The target is serine acetyltransferase from Kocuria turfanensis.

Target sequence: MYVMMLLYRAQHEFQTENSSRGCVAICQIMQNVLVYYPRHIELPFSTVVGVGLRLPHPKNITVNSSARIGTSCTIYHNVTIGALEGDANAAPTIQDDVIIGTGAVVLGPVTIGSGAQVGANAVVTRDVPAGATVIGTNHLLRK

Starting binder sequence: SLRERLKKLYREELKAHEGEYDEEEEEPLMFYLNQLIDLVKNRPEDFTEEDFDIQIDLLEIMRDHFKKIGREEVAKKLEEAVRVFKEVKRRLQ

Here is the predicted structure of the unmutated complex.
Amino acid sequence: MYVMMLLYRAQHEFQTENSSRGCVAICQIMQNVLVYYPRHIELPFSTVVGVGLRLPHPKNITVNSSARIGTSCTIYHNVTIGALEGDANAAPTIQDDVIIGTGAVVLGPVTIGSGAQVGANAVVTRDVPAGATVIGTNHLLRK
Amino acid sequence: SLRERLKKLYREELKAHEGEYDEEEEEPLMFYLNQLIDLVKNRPEDFTEEDFDIQIDLLEIMRDHFKKIGREEVAKKLEEAVRVFKEVKRRLQ
């Protein structure tokens, strides 16, 4: 999915450098054709994203504009990286080489350390140390 | 500069994703390029000289890449986009 990331990279830089009317129109075409409308990806062009982001299944991904994503991360589908309501500074920092599994939810002012793995459907509201793995677990309700 | 920074970022992204091209991206990319060509033809005055230079650089980087990986139809569209941007820039200068 690197074509989307090429165009995203360009538009990110344009928005942070005061874009002309032409560049704004290009951003709109990209949104309409490649990103939000066909894939339901909310990755605001203002979000800081390092080189090499991989989206193996680029669908249904929501990232808060104040989040930061490091280099060489992988984000699967149905992922939410969100801020806590009412706090603009309460967005996650995702460091380098992080893998975020399908359906995971990362919320609030947490740091996901370099090389960490967030398991499918995990709900992360606390820092994850570098290299650590966070998983969701089943709880069987028995009589 | 913004121009040099963007060229570097494009080359880095292409290197980071080497070998990962998905043919299903081709149709959306072709549609995007058609819309981009139409935009610059219909609204040339919305683009600054720097905008033209940046877009030409980025399109050329992409063209060279898609030639290298054997995607000739995409490379031809990118080459067309480069020609259109250069021609429109020339007429405004």

Nothing here has been measured: all structures and effects on binding are computational predictions.

## Step 1: F47Q/Q55W

Does F47Q/Q55W help or hurt the binder? It is predicted to hurt.

Loop residue F47 rests against target G22 and I26, whereas glutamine keeps only I26. In helix 3, tryptophan at 55 trades target I26 for F14 and C27. The new contacts may not repay the loss of a nonpolar ring at 47 and the added bulk at 55. The starting design remains the incumbent, the best so far.

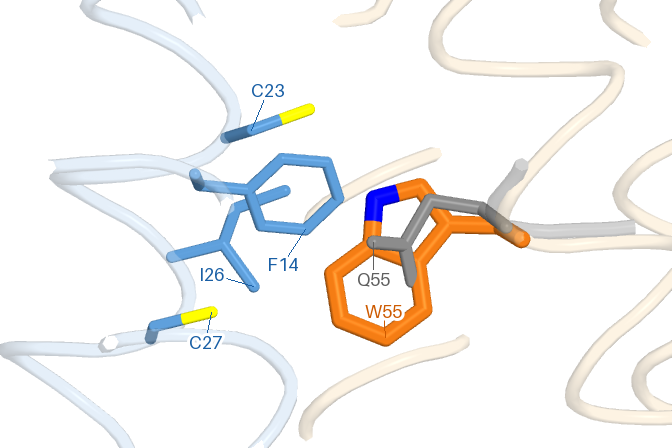
Q55W beside target F14, I26 and C27, with the old side chain gray, the new one orange and the target's residues blue. Each close-up shows one of several predicted models, with close polar atoms joined by dashes; the text goes by what most predictions agree on, which may be fewer bonds.

## Step 2: L6I/Y32N

If the binder carried L6I/Y32N, would binding get stronger? No, it is predicted to weaken.

In helix 1, isoleucine at 6 keeps target E13 and F14 but loses A10. In helix 2, Y32 spans target L7, I29 and M30, while asparagine reaches only L34. A short polar side chain probably covers this greasy surface poorly, though either replacement could contribute. Neither is kept.

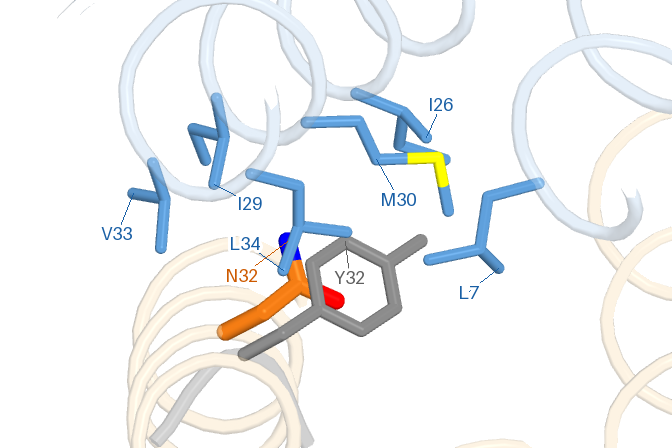
Y32N with target L7, I29, M30 and L34.

## Step 3: H17Q/P28E/H65Q

Does binding get worse or better with H17Q/P28E/H65Q? Better, according to the prediction.

P28 in helix 2 only grazes target V33; glutamate lies against target L34 and forms a salt bridge with R39. Both new glutamines preserve hydrogen bonds, Q17 in helix 1 to the backbone of target L53 and Q65 in helix 3 to target Y2. The added charge pair is a plausible source of the gain, but it is not tested alone. All three replacements enter the incumbent.

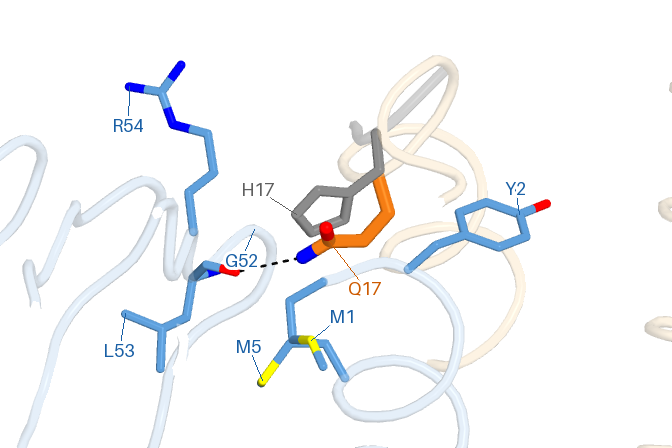
H17Q with target Y2, M5, G52 and L53.

## Step 4: Y10F/Q17H/F31I

Does Y10F/Q17H/F31I help or hurt? Neither: predicted binding is about the same.

In helix 1, phenylalanine at 10 touches target L6 and A10 as tyrosine does. Histidine at 17 adds target G52 and R54 and keeps the hydrogen bond to L53. In helix 2, isoleucine at 31 still meets target V33. Each new side chain seems able to do the old one's job. The incumbent stands.

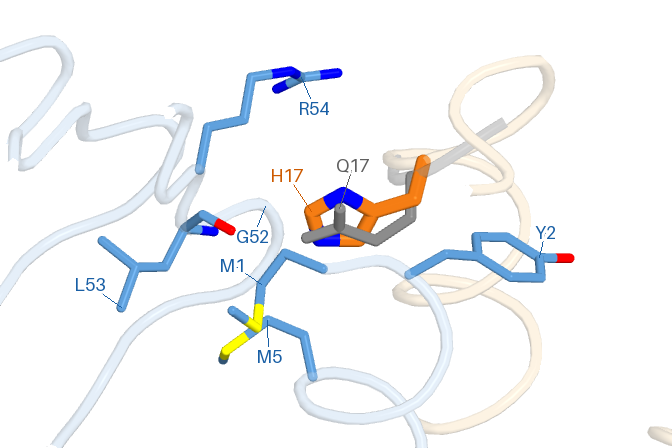
Q17H with target Y2, M5, G52, L53 and R54.

## Step 5: L14R/E18A

Would L14R/E18A make binding stronger? No, it is expected to weaken instead.

L14 in helix 1 sits against target L6; arginine gives that up and merely brushes target Y2. Loop residue E18 has little contact to lose, and alanine makes none that lasts. Putting a charge in place of a hydrophobic contact is the likelier cost. Both replacements are dropped.

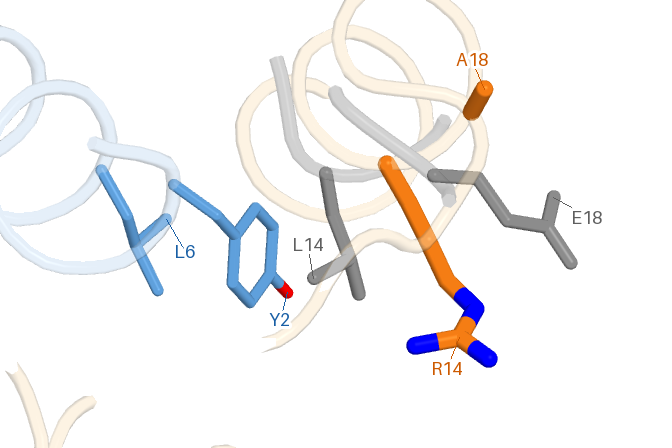
L14R/E18A near target Y2 and L6.

## Step 6: A16V/L36I

Is binding worse or better with A16V/L36I? Most likely neither, by the prediction.

A16 in helix 1 scarcely reaches target V51 and G52, while valine contacts G52 and makes a backbone hydrogen bond to target R54. In helix 2, isoleucine at 36 keeps target I26 and adds I29. These extra contacts bring no clear benefit, so the incumbent is unchanged.

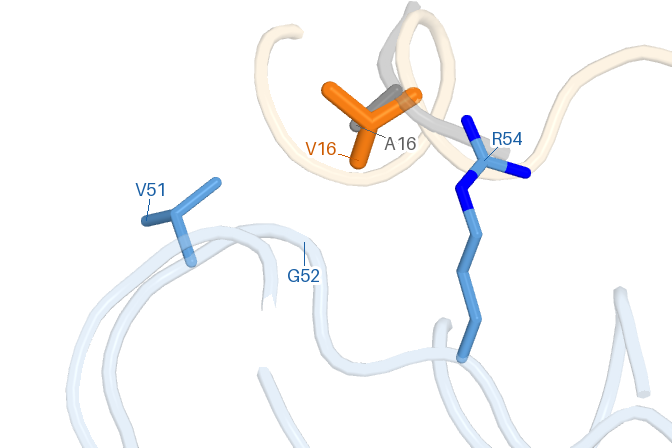
A16V beside target V51, G52 and R54.

## Step 7: F31I/D51E

Does F31I/D51E help or hurt? It helps predicted binding.

Position 31 touches target V33 before and after. In helix 3, D51 contacts target F14 and hydrogen bonds to N18 and S20. Glutamate keeps F14 and S20 but exchanges N18 for the backbone of target C23. Its extra length may suit this polar site, although the pair leaves the credit undivided. Both replacements are carried forward.

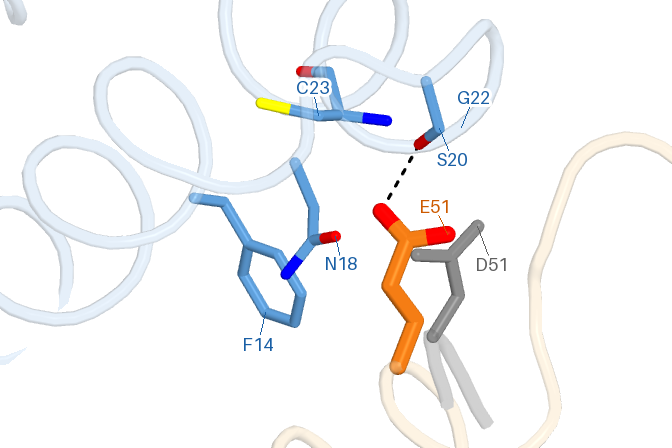
D51E with target F14, N18, S20 and C23.

## Step 8: Y10F/R43F

If the binder carried Y10F/R43F, would it bind more strongly? No, computed binding stays about the same.

Y10 now touches target R9 and A10, and phenylalanine touches L6 and A10. Loop residue R43 lies near target R21, a like charge; phenylalanine removes that pairing but finds no stable contact. Any relief from repulsion appears small or offset. The incumbent stays.

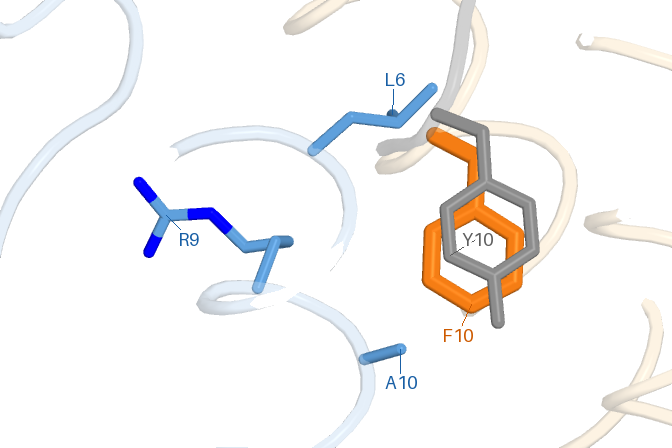
Y10F with target L6, R9 and A10.

## Step 9: Y21L/E28L/Q35F

Does binding get worse or better with Y21L/E28L/Q35F? Far worse, the prediction says.

Loop position 21 still contacts target Y2. Leucine at 28 keeps target L34 but cannot form the salt bridge to R39. In the same helix, phenylalanine at 35 moves from target I29 to M30, while binder I31 loses target V33 and binder Y32 loses target I29. Both the missing charge pair and disturbed packing along helix 2 may matter. The variant is discarded.

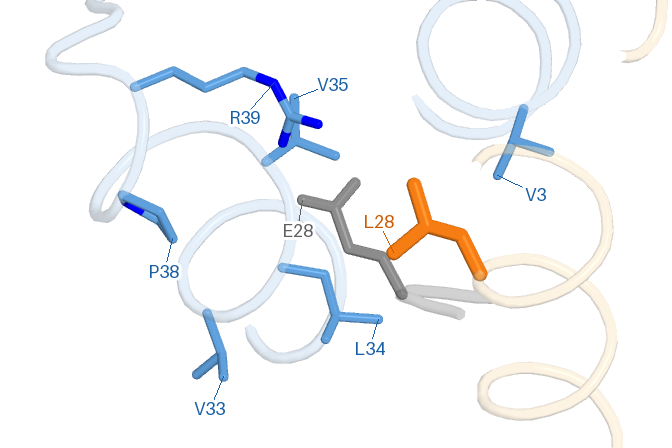
E28L with target V33, L34, P38 and R39.

## Step 10: D46L/E50H/Q65Y

Does D46L/E50H/Q65Y help or hurt? It hurts modelled binding.

Leucine at loop position 46 retains the backbone hydrogen bond with target G22 but loses aspartate's salt bridge to R21. In helix 3, histidine at 50 gives up only faint contacts. Tyrosine at 65 leaves target Y2 for M1, and binder L14, Q17 and Y21 lose that target tyrosine too. Either the broken salt bridge or this rearrangement could be responsible. The incumbent holds.

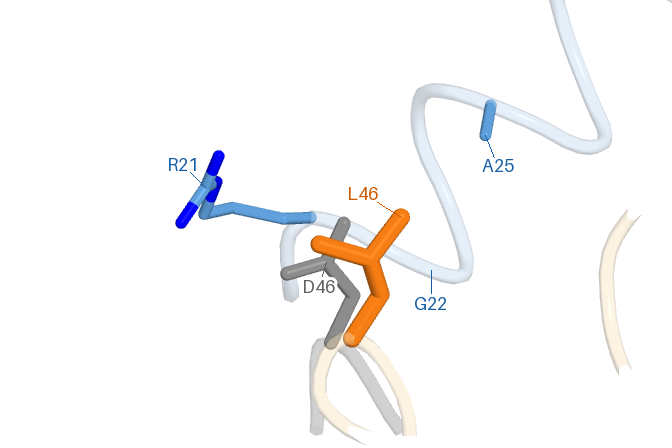
D46L beside target R21, G22 and A25.

## Step 11: Y10F/E13F

Would binding get stronger with Y10F/E13F? No, it is predicted to weaken greatly.

The variant cannot be placed reliably on the target, so its contacts are unknown. In the incumbent, E13 of helix 1 touches target M5 and L6, pairs with R9 and hydrogen bonds to the backbone of G52. Phenylalanine can make neither polar interaction. Since Y10F appears in two neutral variants, E13F is the stronger suspect. Neither is kept.

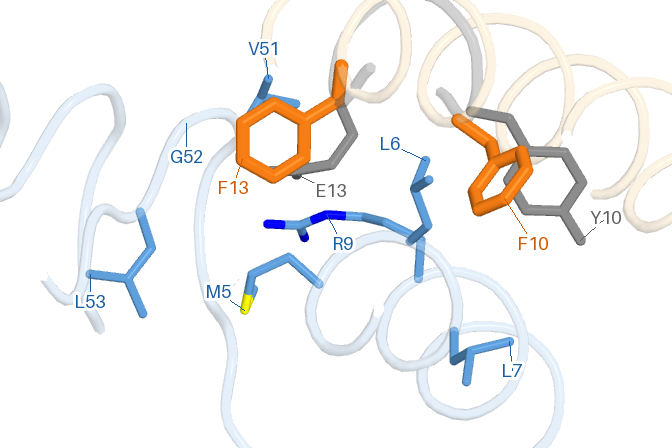
Y10F/E13F laid onto the earlier design's pose, with target M5, L6, R9 and G52.

## Step 12: Q65L/I69E

Is binding worse or better with Q65L/I69E? Neither, as far as the prediction shows.

Both sites lie in helix 3. Leucine at 65 still touches target Y2 but loses the hydrogen bond, while glutamate at 69 forms one to that tyrosine, which isoleucine hardly reaches. The two effects may cancel. The incumbent is retained.

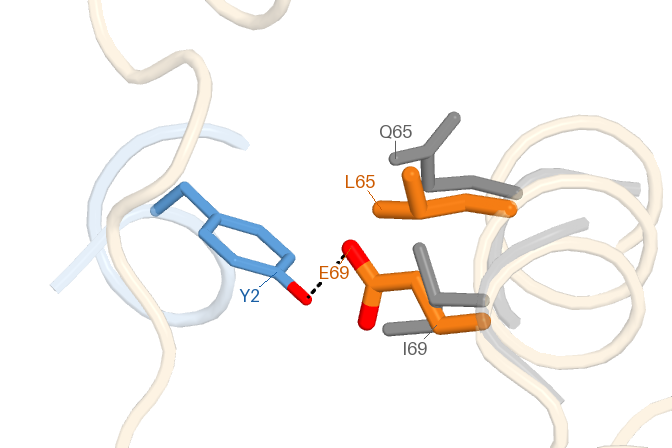
Q65L/I69E next to target Y2.

## Step 13: E28A/E51D

Does E28A/E51D help or hurt? It is predicted to hurt badly.

Alanine at 28 loses the salt bridge to target R39 and only skims V33 and L34. Aspartate at 51 keeps the hydrogen bond to target S20 but here reaches neither F14 nor the C23 backbone. As in step 9, a large drop accompanies the loss of binder E28, suggesting that its charge matters, though E51D may share the blame. Both glutamates stay.

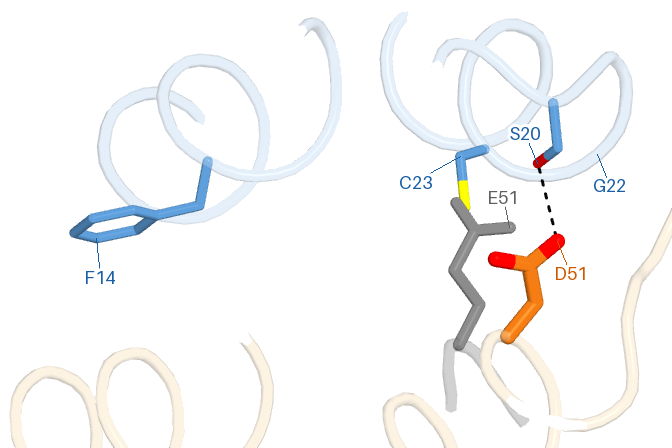
E51D with target F14, S20 and C23.

## Step 14: Q35K/E51G

If the binder carried Q35K/E51G, would binding strengthen? No, it is expected to weaken.

Lysine at 35 keeps target I29 and adds V33. Glycine at 51 loses the hydrogen bonds to target S20 and C23 and most of the contact with F14. Glycine also tends to destabilize helices, making it the more plausible cause. The incumbent carries on.

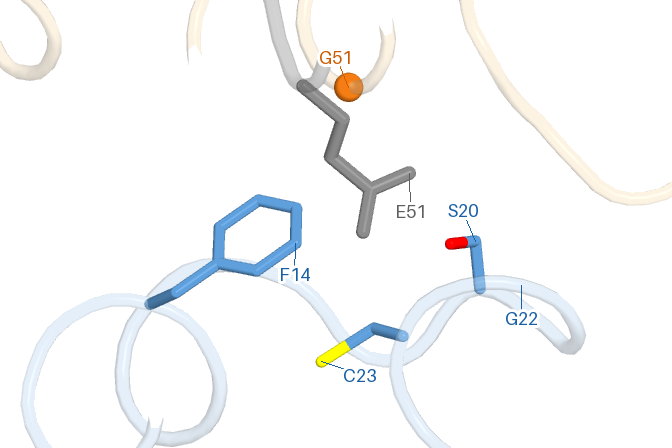
E51G with target F14, S20, G22 and C23.

## Step 15: A16L/I54V

Does binding get worse or better with A16L/I54V? Better, by the prediction.

Leucine at 16 settles against target V51 and G52, which alanine hardly reaches. In helix 3, the smaller valine at 54 keeps target F14, and binder E50 now touches it too. Leucine may fit the target loop better than the valine of step 6, but the accompanying replacements differ, so this is uncertain. Both join the incumbent.

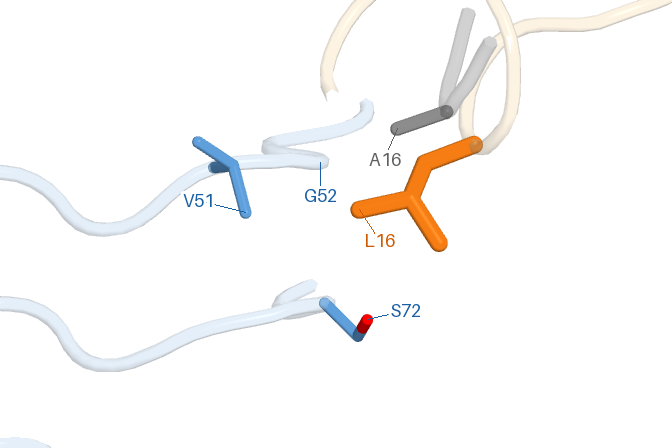
A16L beside target V51, G52 and S72.

## Step 16: E12M/E28F/Q55V

Does E12M/E28F/Q55V help or hurt? It hurts predicted binding severely.

No dependable bound arrangement emerges. In the incumbent, E12 of helix 1 touches target V51, E28 pairs with target R39, and Q55 touches target I26 and hydrogen bonds to Q11. Nonpolar side chains cannot preserve those polar links, which may explain the drop. None is adopted.

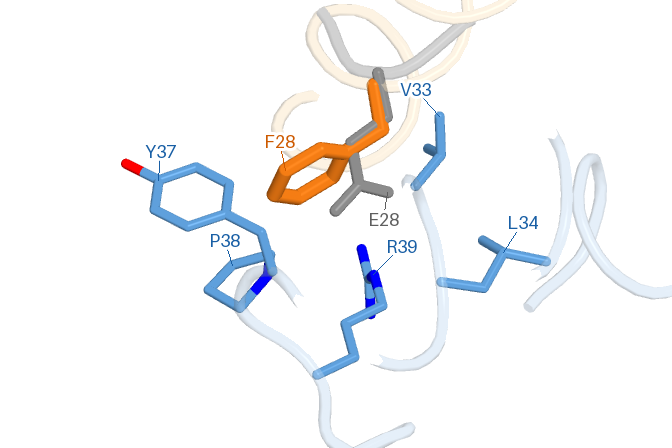
E28F with target V33, L34, Y37 and R39.

## What this target wants

The best design comes from step 15 and carries A16L/H17Q/P28E/F31I/D51E/I54V/H65Q. It is predicted to bind far better than the start, and its interface is modelled with confidence.

Final sequence: SLRERLKKLYREELKLQEGEYDEEEEEELMIYLNQLIDLVKNRPEDFTEEEFDVQIDLLEIMRDQFKKIGREEVAKKLEEAVRVFKEVKRRLQ

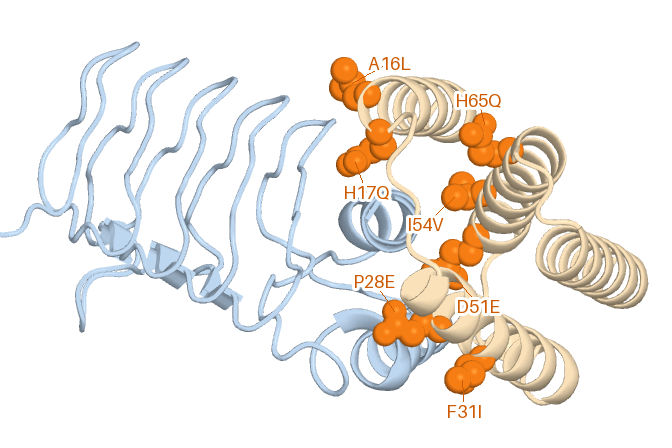
The whole final complex, with the target pale blue, the binder pale orange and side chains that differ from the start as orange spheres.

The predictions favor broad hydrophobic contact supported by well-placed acidic side chains. Because every step combines replacements, the role of any single position is an inference.

On the binder, they favor a large aromatic at 32 across target L7, I26, I29, M30 and L34. Nonpolar side chains also suit 14 against target Y2 and L6, 16 against V51 and G52, 47 against G22 and I26, and 54 against F14.

The favored acids are binder E13, E28 and D46, paired with target R9, R39 and R21 respectively, and binder E51, which hydrogen bonds to target S20. Glutamine suits 17 and 55, bonding to the target's L53 backbone and Q11. Positions 10, 17, 31 and 36 appear to tolerate replacements of similar character.

The predictions argue against making those acids nonpolar, stripping the side chain from 51, putting small polar residues at 32 or 47, or placing a charge at 14. Above all, they favor keeping binder E13 and E28: every severe loss involves replacing one of them.